# Editing a minibinder against aspartate 1-decarboxylase

The target, bacterial aspartate 1-decarboxylase: MLLTVLKSKIHRAVVTETNLEYVGSITIDEELMEAAEIYPYEQVHVWNITNGSRLITYALKGERGSGVICINGAGAHHNRVGDRVIIAAFAQVEKEKIFSFSPKILLVNAENKIETLLEN

The starting minibinder, 88 residues long: HFFYMKIPSRIDSGYFRRFADELERQAEEAGDGPYGEALRRAYARVREAADAHARAGSTDERSMRQAVVRAARELMRGYREERRRRAQ

Computed backbone of the complex, before any changes:
């Protein structure tokens, strides 16, 4: 039996840009993607803490060290620059391996720089 | 236990030096497992960066942060691999 469990989370990131005219996606500073082990085109959930909206999209690489978090496409209707979001990725894990599986969690500051790395 | 590392909002040369010293201390005490190997690699890389910054006469916060984040990732991966081997 496969269980869907949290693989990665970037907690309370600040939306730095929106681009309604681009294809639906989220552009994420490559440094954050690498530390969270989120890969290009991987499905991610974006939960807006500021306004309660939620979306599912895929990740694109942003300039390394820039702190960029850009909501592209229709998601830009529900996310504004300055909003705080949680970016979460999930994996399917065999039930028998669940107790050896650990999510990677990043806490970031107001500039989207990593403050805490955690893997339980 | 789990892997946990906190990185300050601002990194100055004093913090960077103390970080390198702590990696050295832990690497000297570490065993031959993947975490010990990660510590030694992280220390070597951070020391090289610190020496390069000293030769330049100044240190760039962005460059120091990138080195610390890279070290943190190496340690996290080494910790994960050591846990995997322990489960065998």
């Amino acid at each position: 039996m496969l269980l869907t469990v949290l693989k990665s989370k970037i907690h309370r990131a600040v939306v730095t840009e929106t681009n309604l005219e681009y294809v639906g996606s989220i552009t994420i500073d490559e440094e954050l993607m690498e530390a969270a082990e989120i890969y290009p085109y991987e499905q991610v959930h974006v939960w807006n803490i500021t306004n309660g909206s939620r979306l599912i999209t895929y990740a694109l690489k942003g300039e390394r060290g820039s702190g960029v978090i850009c909501i592209n496409g229709a998601g830009a209707h529900h996310n504004r620059v300055g909003d705080r979001v949680i970016i979460a990725a999930f994996a399917q894990v065999e039930k028998e391996k669940i107790f050896s599986f650990s999510p990677k969690i990043l806490l970031v500051n107001a500039e989207n720089k990593i403050e805490t790395l955690l893997e339980n | 236990h789990f892997f946990y590392m906190k990185i300050p909002s601002r990194i100055d040369s004093g913090y960077f030096r103390r970080f390198a010293d702590e990696l050295e201390r832990q690497a000297e005490e570490a065993g031959d497992g993947p975490y010990g190997e990660a510590l030694r690699r992280a220390y070597a890389r951070v020391r090289e960066a610190a020496d390069a910054h000293a030769r330049a006469g100044s240190t760039d916060e962005r460059s120091m942060r990138q080195a610390v984040v890279r070290a943190a990732r190496e340690l996290m991966r080494g910790y994960r691999e050591e846990r995997r081997r322990r489960a065998q």

Let's begin with the site. The binder's first strand lay alongside a target strand, with binder F3, M5 and I7 making backbone hydrogen bonds to target E119, L117 and E115. The binder's third helix covered the neighboring surface, which combined the target's hydrophobic A35, I114 and L117 with its acidic E31, E34, E37 and E119.

Nothing here rests on a measurement: the structures and the binding outcomes alike are predictions. Each round edited the best design so far, which I'll call the template, and was judged against it.

## Round 1: Q66F

Q66F, in the binder's third helix, was predicted to impair binding severely. The glutamine had only grazed target E31, and with phenylalanine the binder could not be placed reliably. A large nonpolar ring may have been a poor neighbor for that acid.

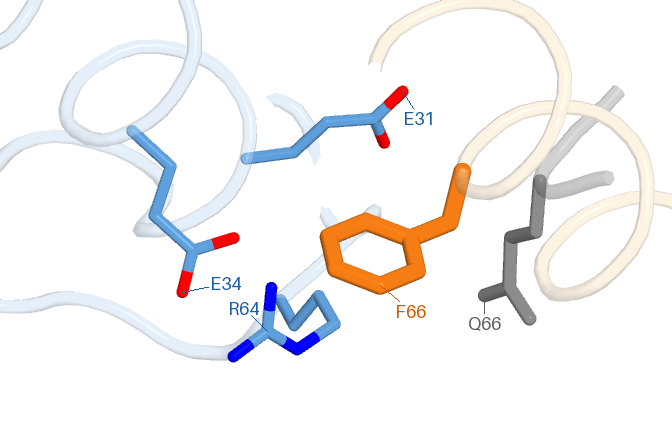
Binder edit Q66F, with the old side chain gray, the new one orange, and target E31, E34 and R64 blue. These views use one predicted model apiece and draw its polar contacts as dashes; the text counts only contacts that most of the models share.

## Round 2: R65A

With R65A, one position earlier, computed binding went down sharply. The arginine had rested against target K113 and hydrogen-bonded to the backbone of target I114. Alanine's methyl group cannot supply that bond, which could explain why no dependable complex emerged.

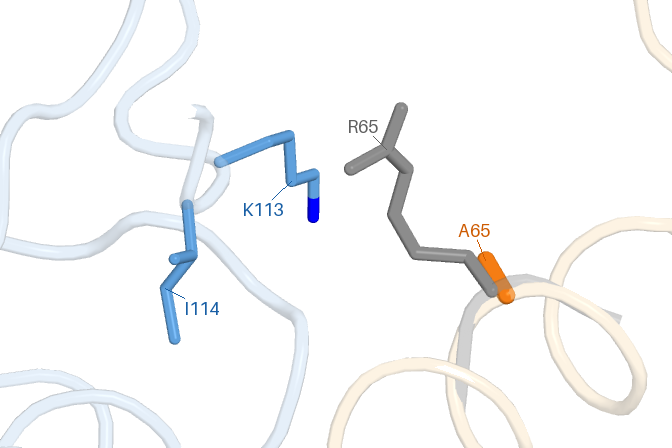
R65A, laid onto the template's pose, with target K113 and I114.

## Round 3: K6H and R77L

K6H in the first strand and R77L in the third helix together scored far below the template. Binder K6 had brushed target E115 and T116, and binder R77 had brushed target E37. The variant's position was uncertain. Losing positive charge near acids may have mattered, but we cannot blame either edit alone.

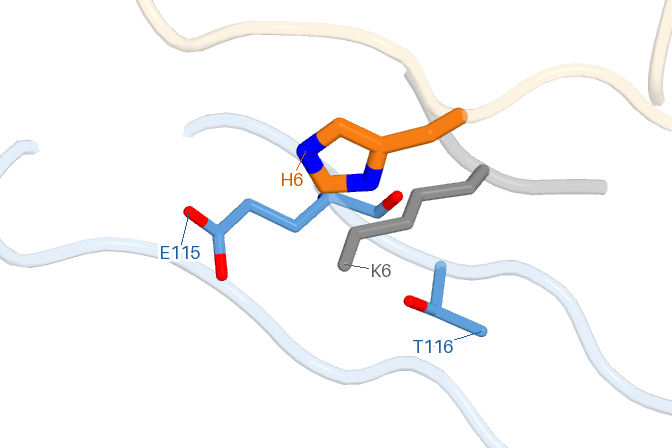
K6H, overlaid on the template's pose, beside target E115 and T116.

## Round 4: I7D

I7D was expected to reduce affinity greatly. This strand residue had paired its backbone with target E115 and laid its side chain against target L117. Aspartate gave no trustworthy pose, plausibly because it brought a charge to a hydrophobic contact.

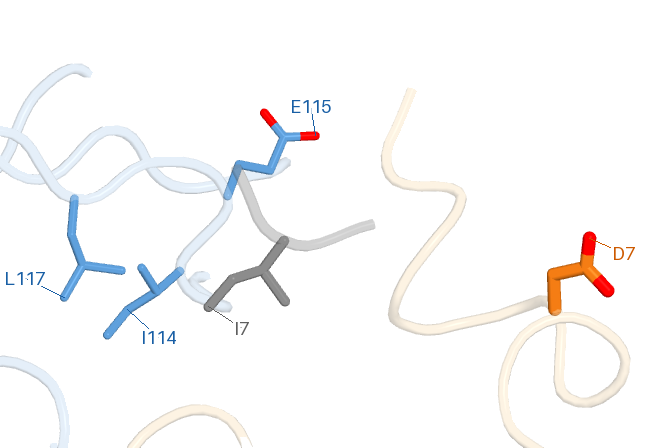
I7D on the template's pose, with target I114, E115 and L117.

## Round 5: S9Y

S9Y, in the loop after the strand, was computed to be strongly unfavorable. Serine had made only glancing contact with target N109 and E115. Perhaps there was too little room for tyrosine, though the modelled complex was too uncertain to show it.

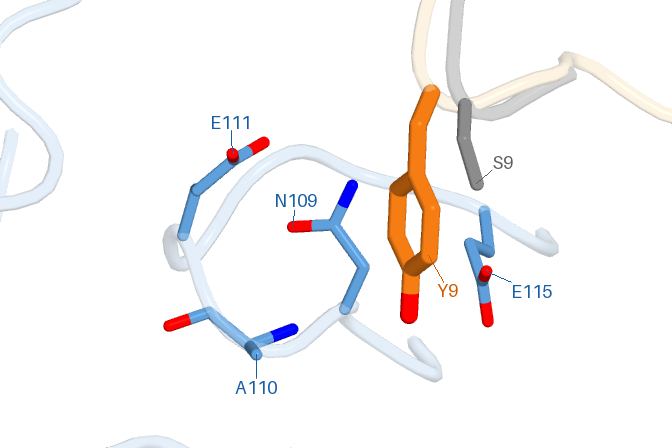
S9Y, superimposed on the template's pose, near target N109, A110, E111 and E115.

## Round 6: R10Y

Next door, R10Y also scored far below the template. The arginine had formed a salt bridge with target E111, which a neutral tyrosine cannot do. That loss may be why the variant found no convincing placement.

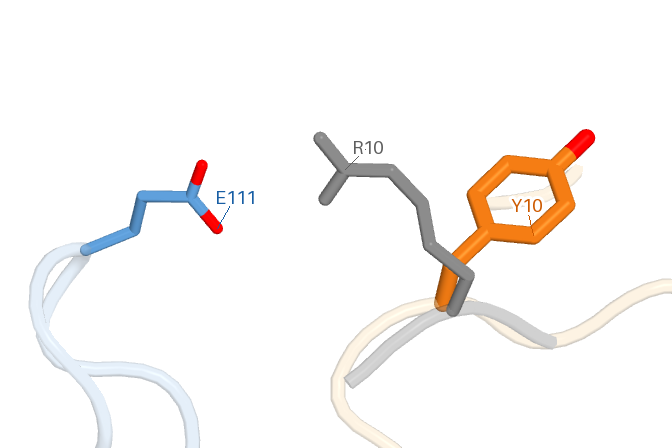
R10Y, laid onto the template's pose, with target E111.

## Round 7: M5L and R65W

The pair M5L and R65W was predicted to impair binding heavily, and left the pose unresolved. Binder M5 had paired with the backbone of target L117, while binder R65 had engaged target K113 and I114. Leucine branches where methionine does not, and tryptophan lacks arginine's flexible reach, so either could have been responsible.

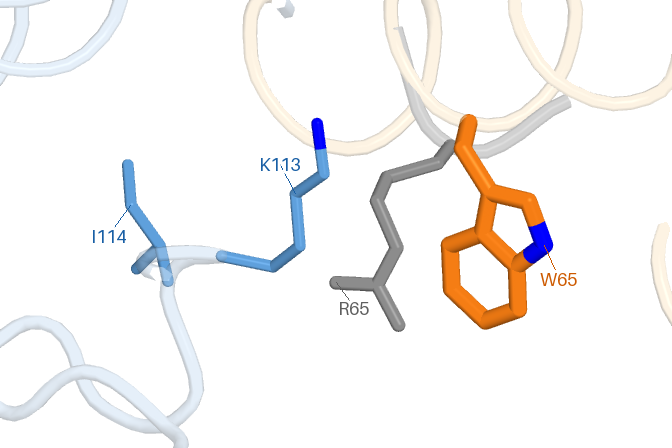
R65W on the template's pose, beside target K113 and I114.

## Round 8: Y4L and I7R

When Y4L and I7R were made together, computed binding fell steeply. Both changed side-chain packing along the strand, where binder Y4 had covered target T116 and L118, and binder I7 had met target L117. With two edits and no reliable structure, this round could not separate their effects.

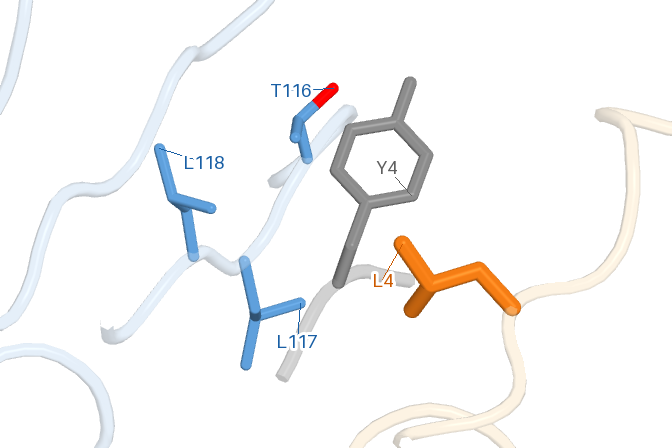
Y4L, overlaid on the template's pose, with target T116, L117 and L118.

## Round 9: I7R

I7R alone was again computed to be highly unfavorable. So replacing the isoleucine against target L117 was enough to lose a credible pose, even with binder Y4 intact. Notice that both signs of charge had now fared badly here, suggesting a need for a nonpolar side chain.

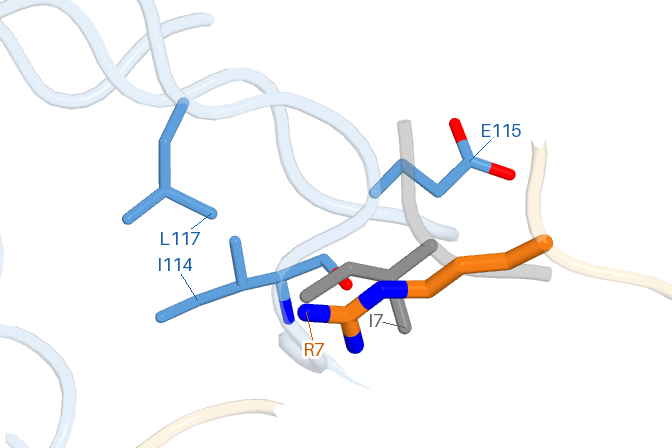
I7R on the template's pose, near target I114, E115 and L117.

## Round 10: M5W

M5W was expected to reduce affinity sharply. Methionine's link to target L117 had been a backbone hydrogen bond, which tryptophan could in principle keep, yet the binder's placement became doubtful. The bulky ring may have disturbed how the strand sat.

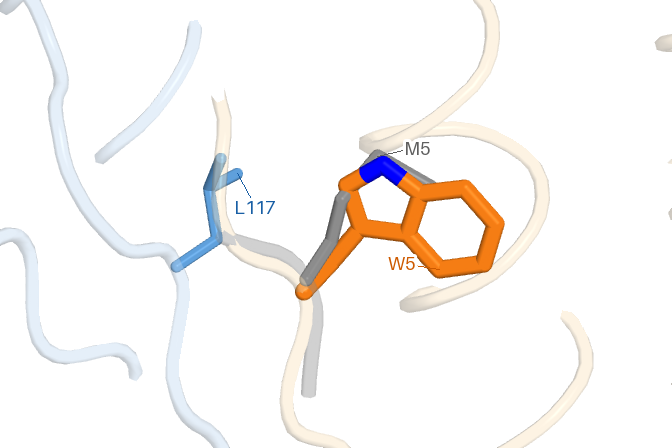
M5W beside target L117.

## Round 11: R65K and R80K

R65K with R80K, both in the third helix, scored far below the template. Binder R65 had bonded to the backbone of target I114, and binder R80 had formed salt bridges with target E37 and E119. The lysines kept the charge but gave no secure pose. I would infer that arginine's length or branched hydrogen-bonding tip mattered at one position or both.

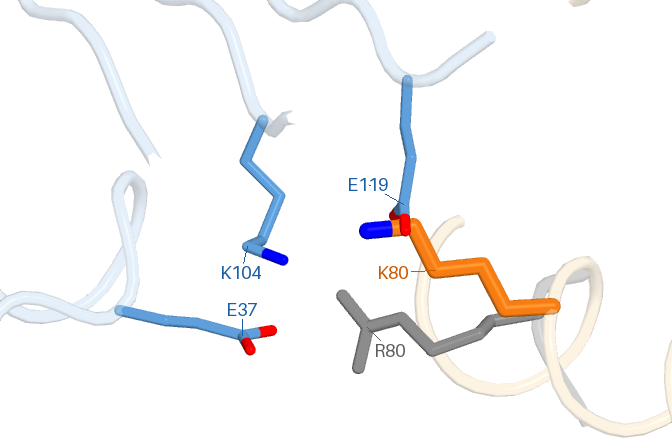
R80K, superimposed on the template's pose, with target E37, K104 and E119.

## Round 12: R77T

R77T was predicted to impair binding, though less drastically than the preceding edits. The arginine had lightly touched target E37, whereas threonine made no consistent contact with the target. Even a loose attraction between opposite charges may have been useful.

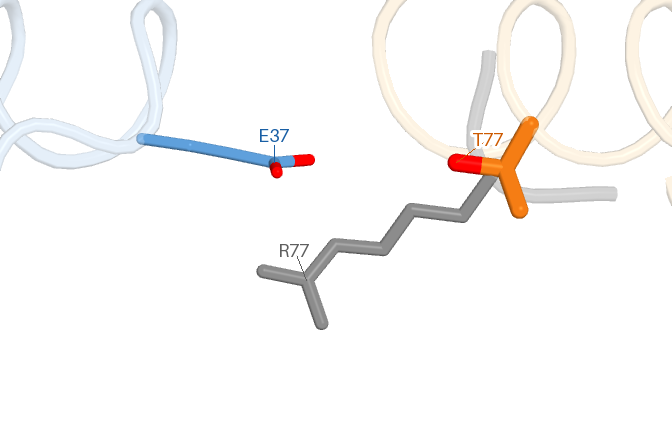
R77T near target E37.

## Round 13: K6H and R77K

Combining K6H with R77K sent computed binding far down. The original residues had only skimmed target E115, T116 and E37, and the variant could not be positioned with confidence. Keeping a positive charge at binder position 77 thus did not rescue a design carrying K6H, although neither edit was tested alone.

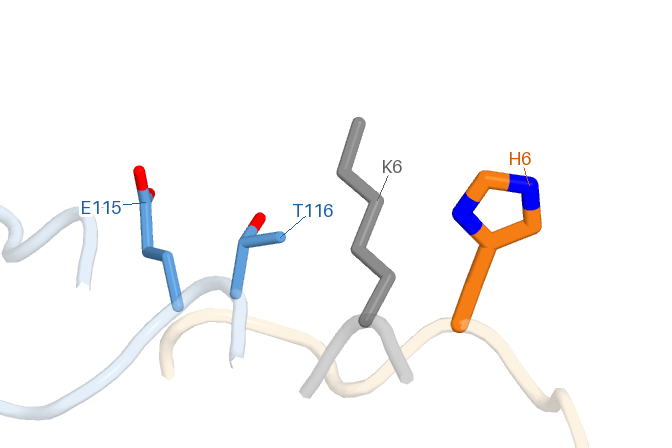
K6H, laid onto the template's pose, with target E115 and T116.

## Round 14: M5V

M5V was computed to be very unfavorable, with no well-defined complex. Valine usually suits strands and could still offer its backbone to target L117, so the contacts do not explain this. Since larger and smaller replacements both fared poorly, methionine's flexible shape may have mattered.

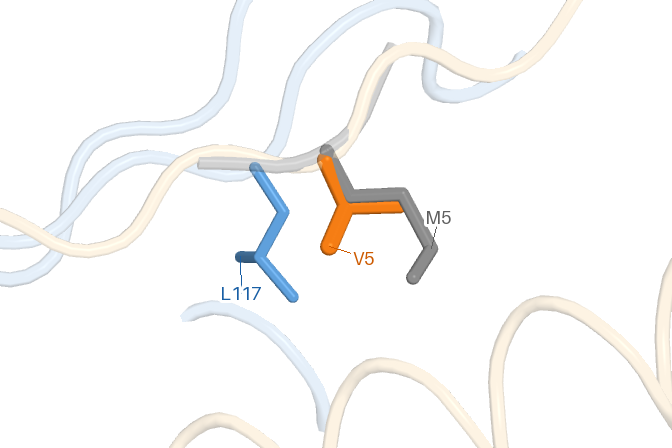
M5V beside target L117.

## Round 15: I7E

I7E was expected to reduce affinity by a wide margin. Like aspartate and arginine, glutamate replaced the hydrophobic partner of target L117 with a charge and left the pose in doubt. Repulsion from target E115 may have added to the cost. The starting design was still the template.

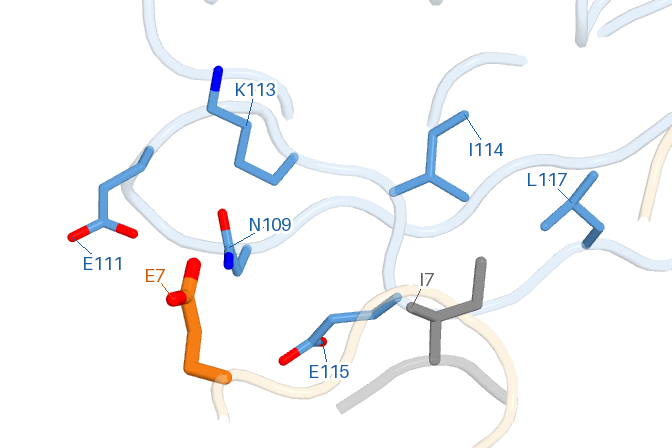
I7E on the template's pose, among target N109, E111, K113, I114, E115 and L117.

## Round 16: Q66S

Q66S was predicted to improve binding, and this variant became the template. Serine grazed target E31 much as glutamine had, so the contacts offer no clear reason. Set beside the phenylalanine result, it suggested that a small polar residue suited this spot.

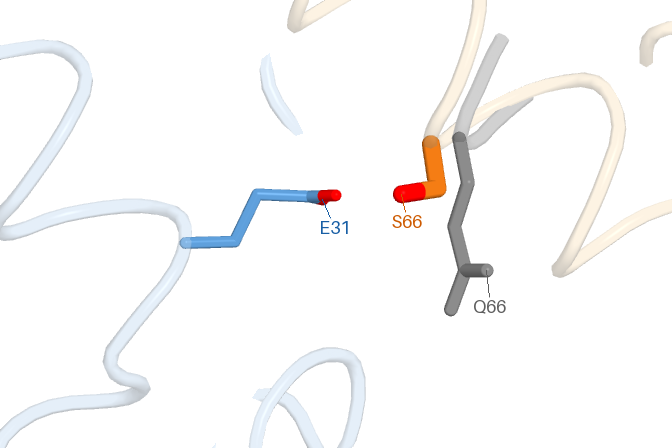
Q66S next to target E31.

## Round 17: F2R

F2R, added to the design carrying Q66S, scored above the template and was carried forward. Just ahead of the binder's strand, phenylalanine had leaned on target L118 and N120. Arginine kept contact with N120 and added a hydrogen bond to it. That bond may have outweighed the reduced packing and the loss, elsewhere, of a hydrogen bond from binder R73 to the backbone of target E34.

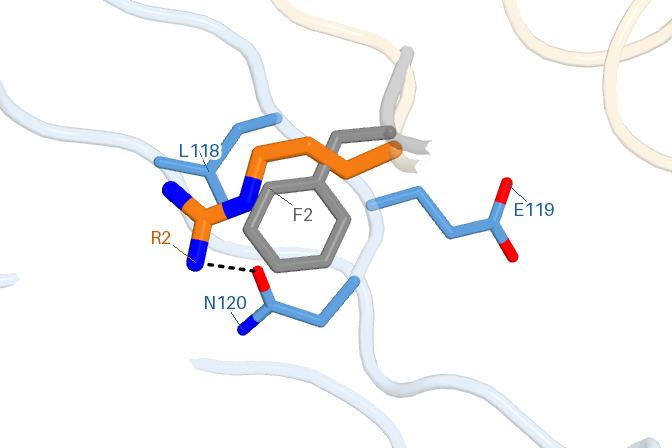
F2R with target L118, E119 and N120.

## Round 18: Y4E and R73V

Y4E and R73V together were expected to enhance affinity greatly, and both were kept. On the strand, glutamate lay against target T116 and L118, as tyrosine had. On the helix, valine retained contact with target A35 but gave up arginine's packing and salt bridge with target E34. Binder R70 now formed a salt bridge with E34 instead, despite coming close to the like-charged target R64. A compact hydrophobic residue at position 73 may have allowed that exchange, but the gain belongs to the pair.

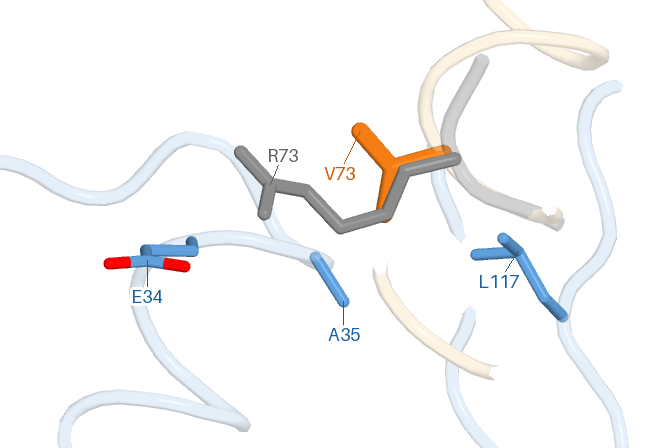
R73V with target E34, A35 and L117.

## What this target wants from a binder

The best design overall carried F2R, Y4E, Q66S and R73V. Its predicted binding was far better than the start's, and its interface was modelled with confidence.

Its sequence: HRFEMKIPSRIDSGYFRRFADELERQAEEAGDGPYGEALRRAYARVREAADAHARAGSTDERSMRSAVVRAAVELMRGYREERRRRAQ

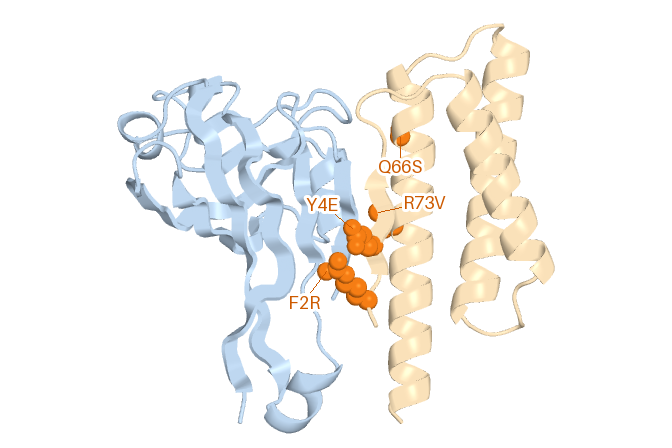
The whole final complex, with the target pale blue, the binder pale orange, and side chains that differ from the start as orange spheres.

So what should you take away? The predictions favored a binder strand paired through positions 3, 5 and 7 with target E119, L117 and E115, keeping methionine at 5 and hydrophobic isoleucine at 7. Arginine suited position 2, near target N120. Serine stayed at position 9, where it ended up hydrogen-bonded to target E115.

On the binder's helix, they favored a nonpolar middle: V69 against target I114, V73 against target A35, and M76 against target L117. Arginines surrounded it, with binder R65 reaching the backbone of target I114, and binder R62, R70, R77 and R80 meeting the target's acids E63, E34, E37 and E119. Small, polar serine was preferred at binder position 66. Remember that valine at 73 was supported only together with glutamate at 4.

Finally, the predictions argued against charge at binder position 7, aromatic bulk at 5, 9, 10 or 66, and trading the arginines at 65 or 77 for short side chains.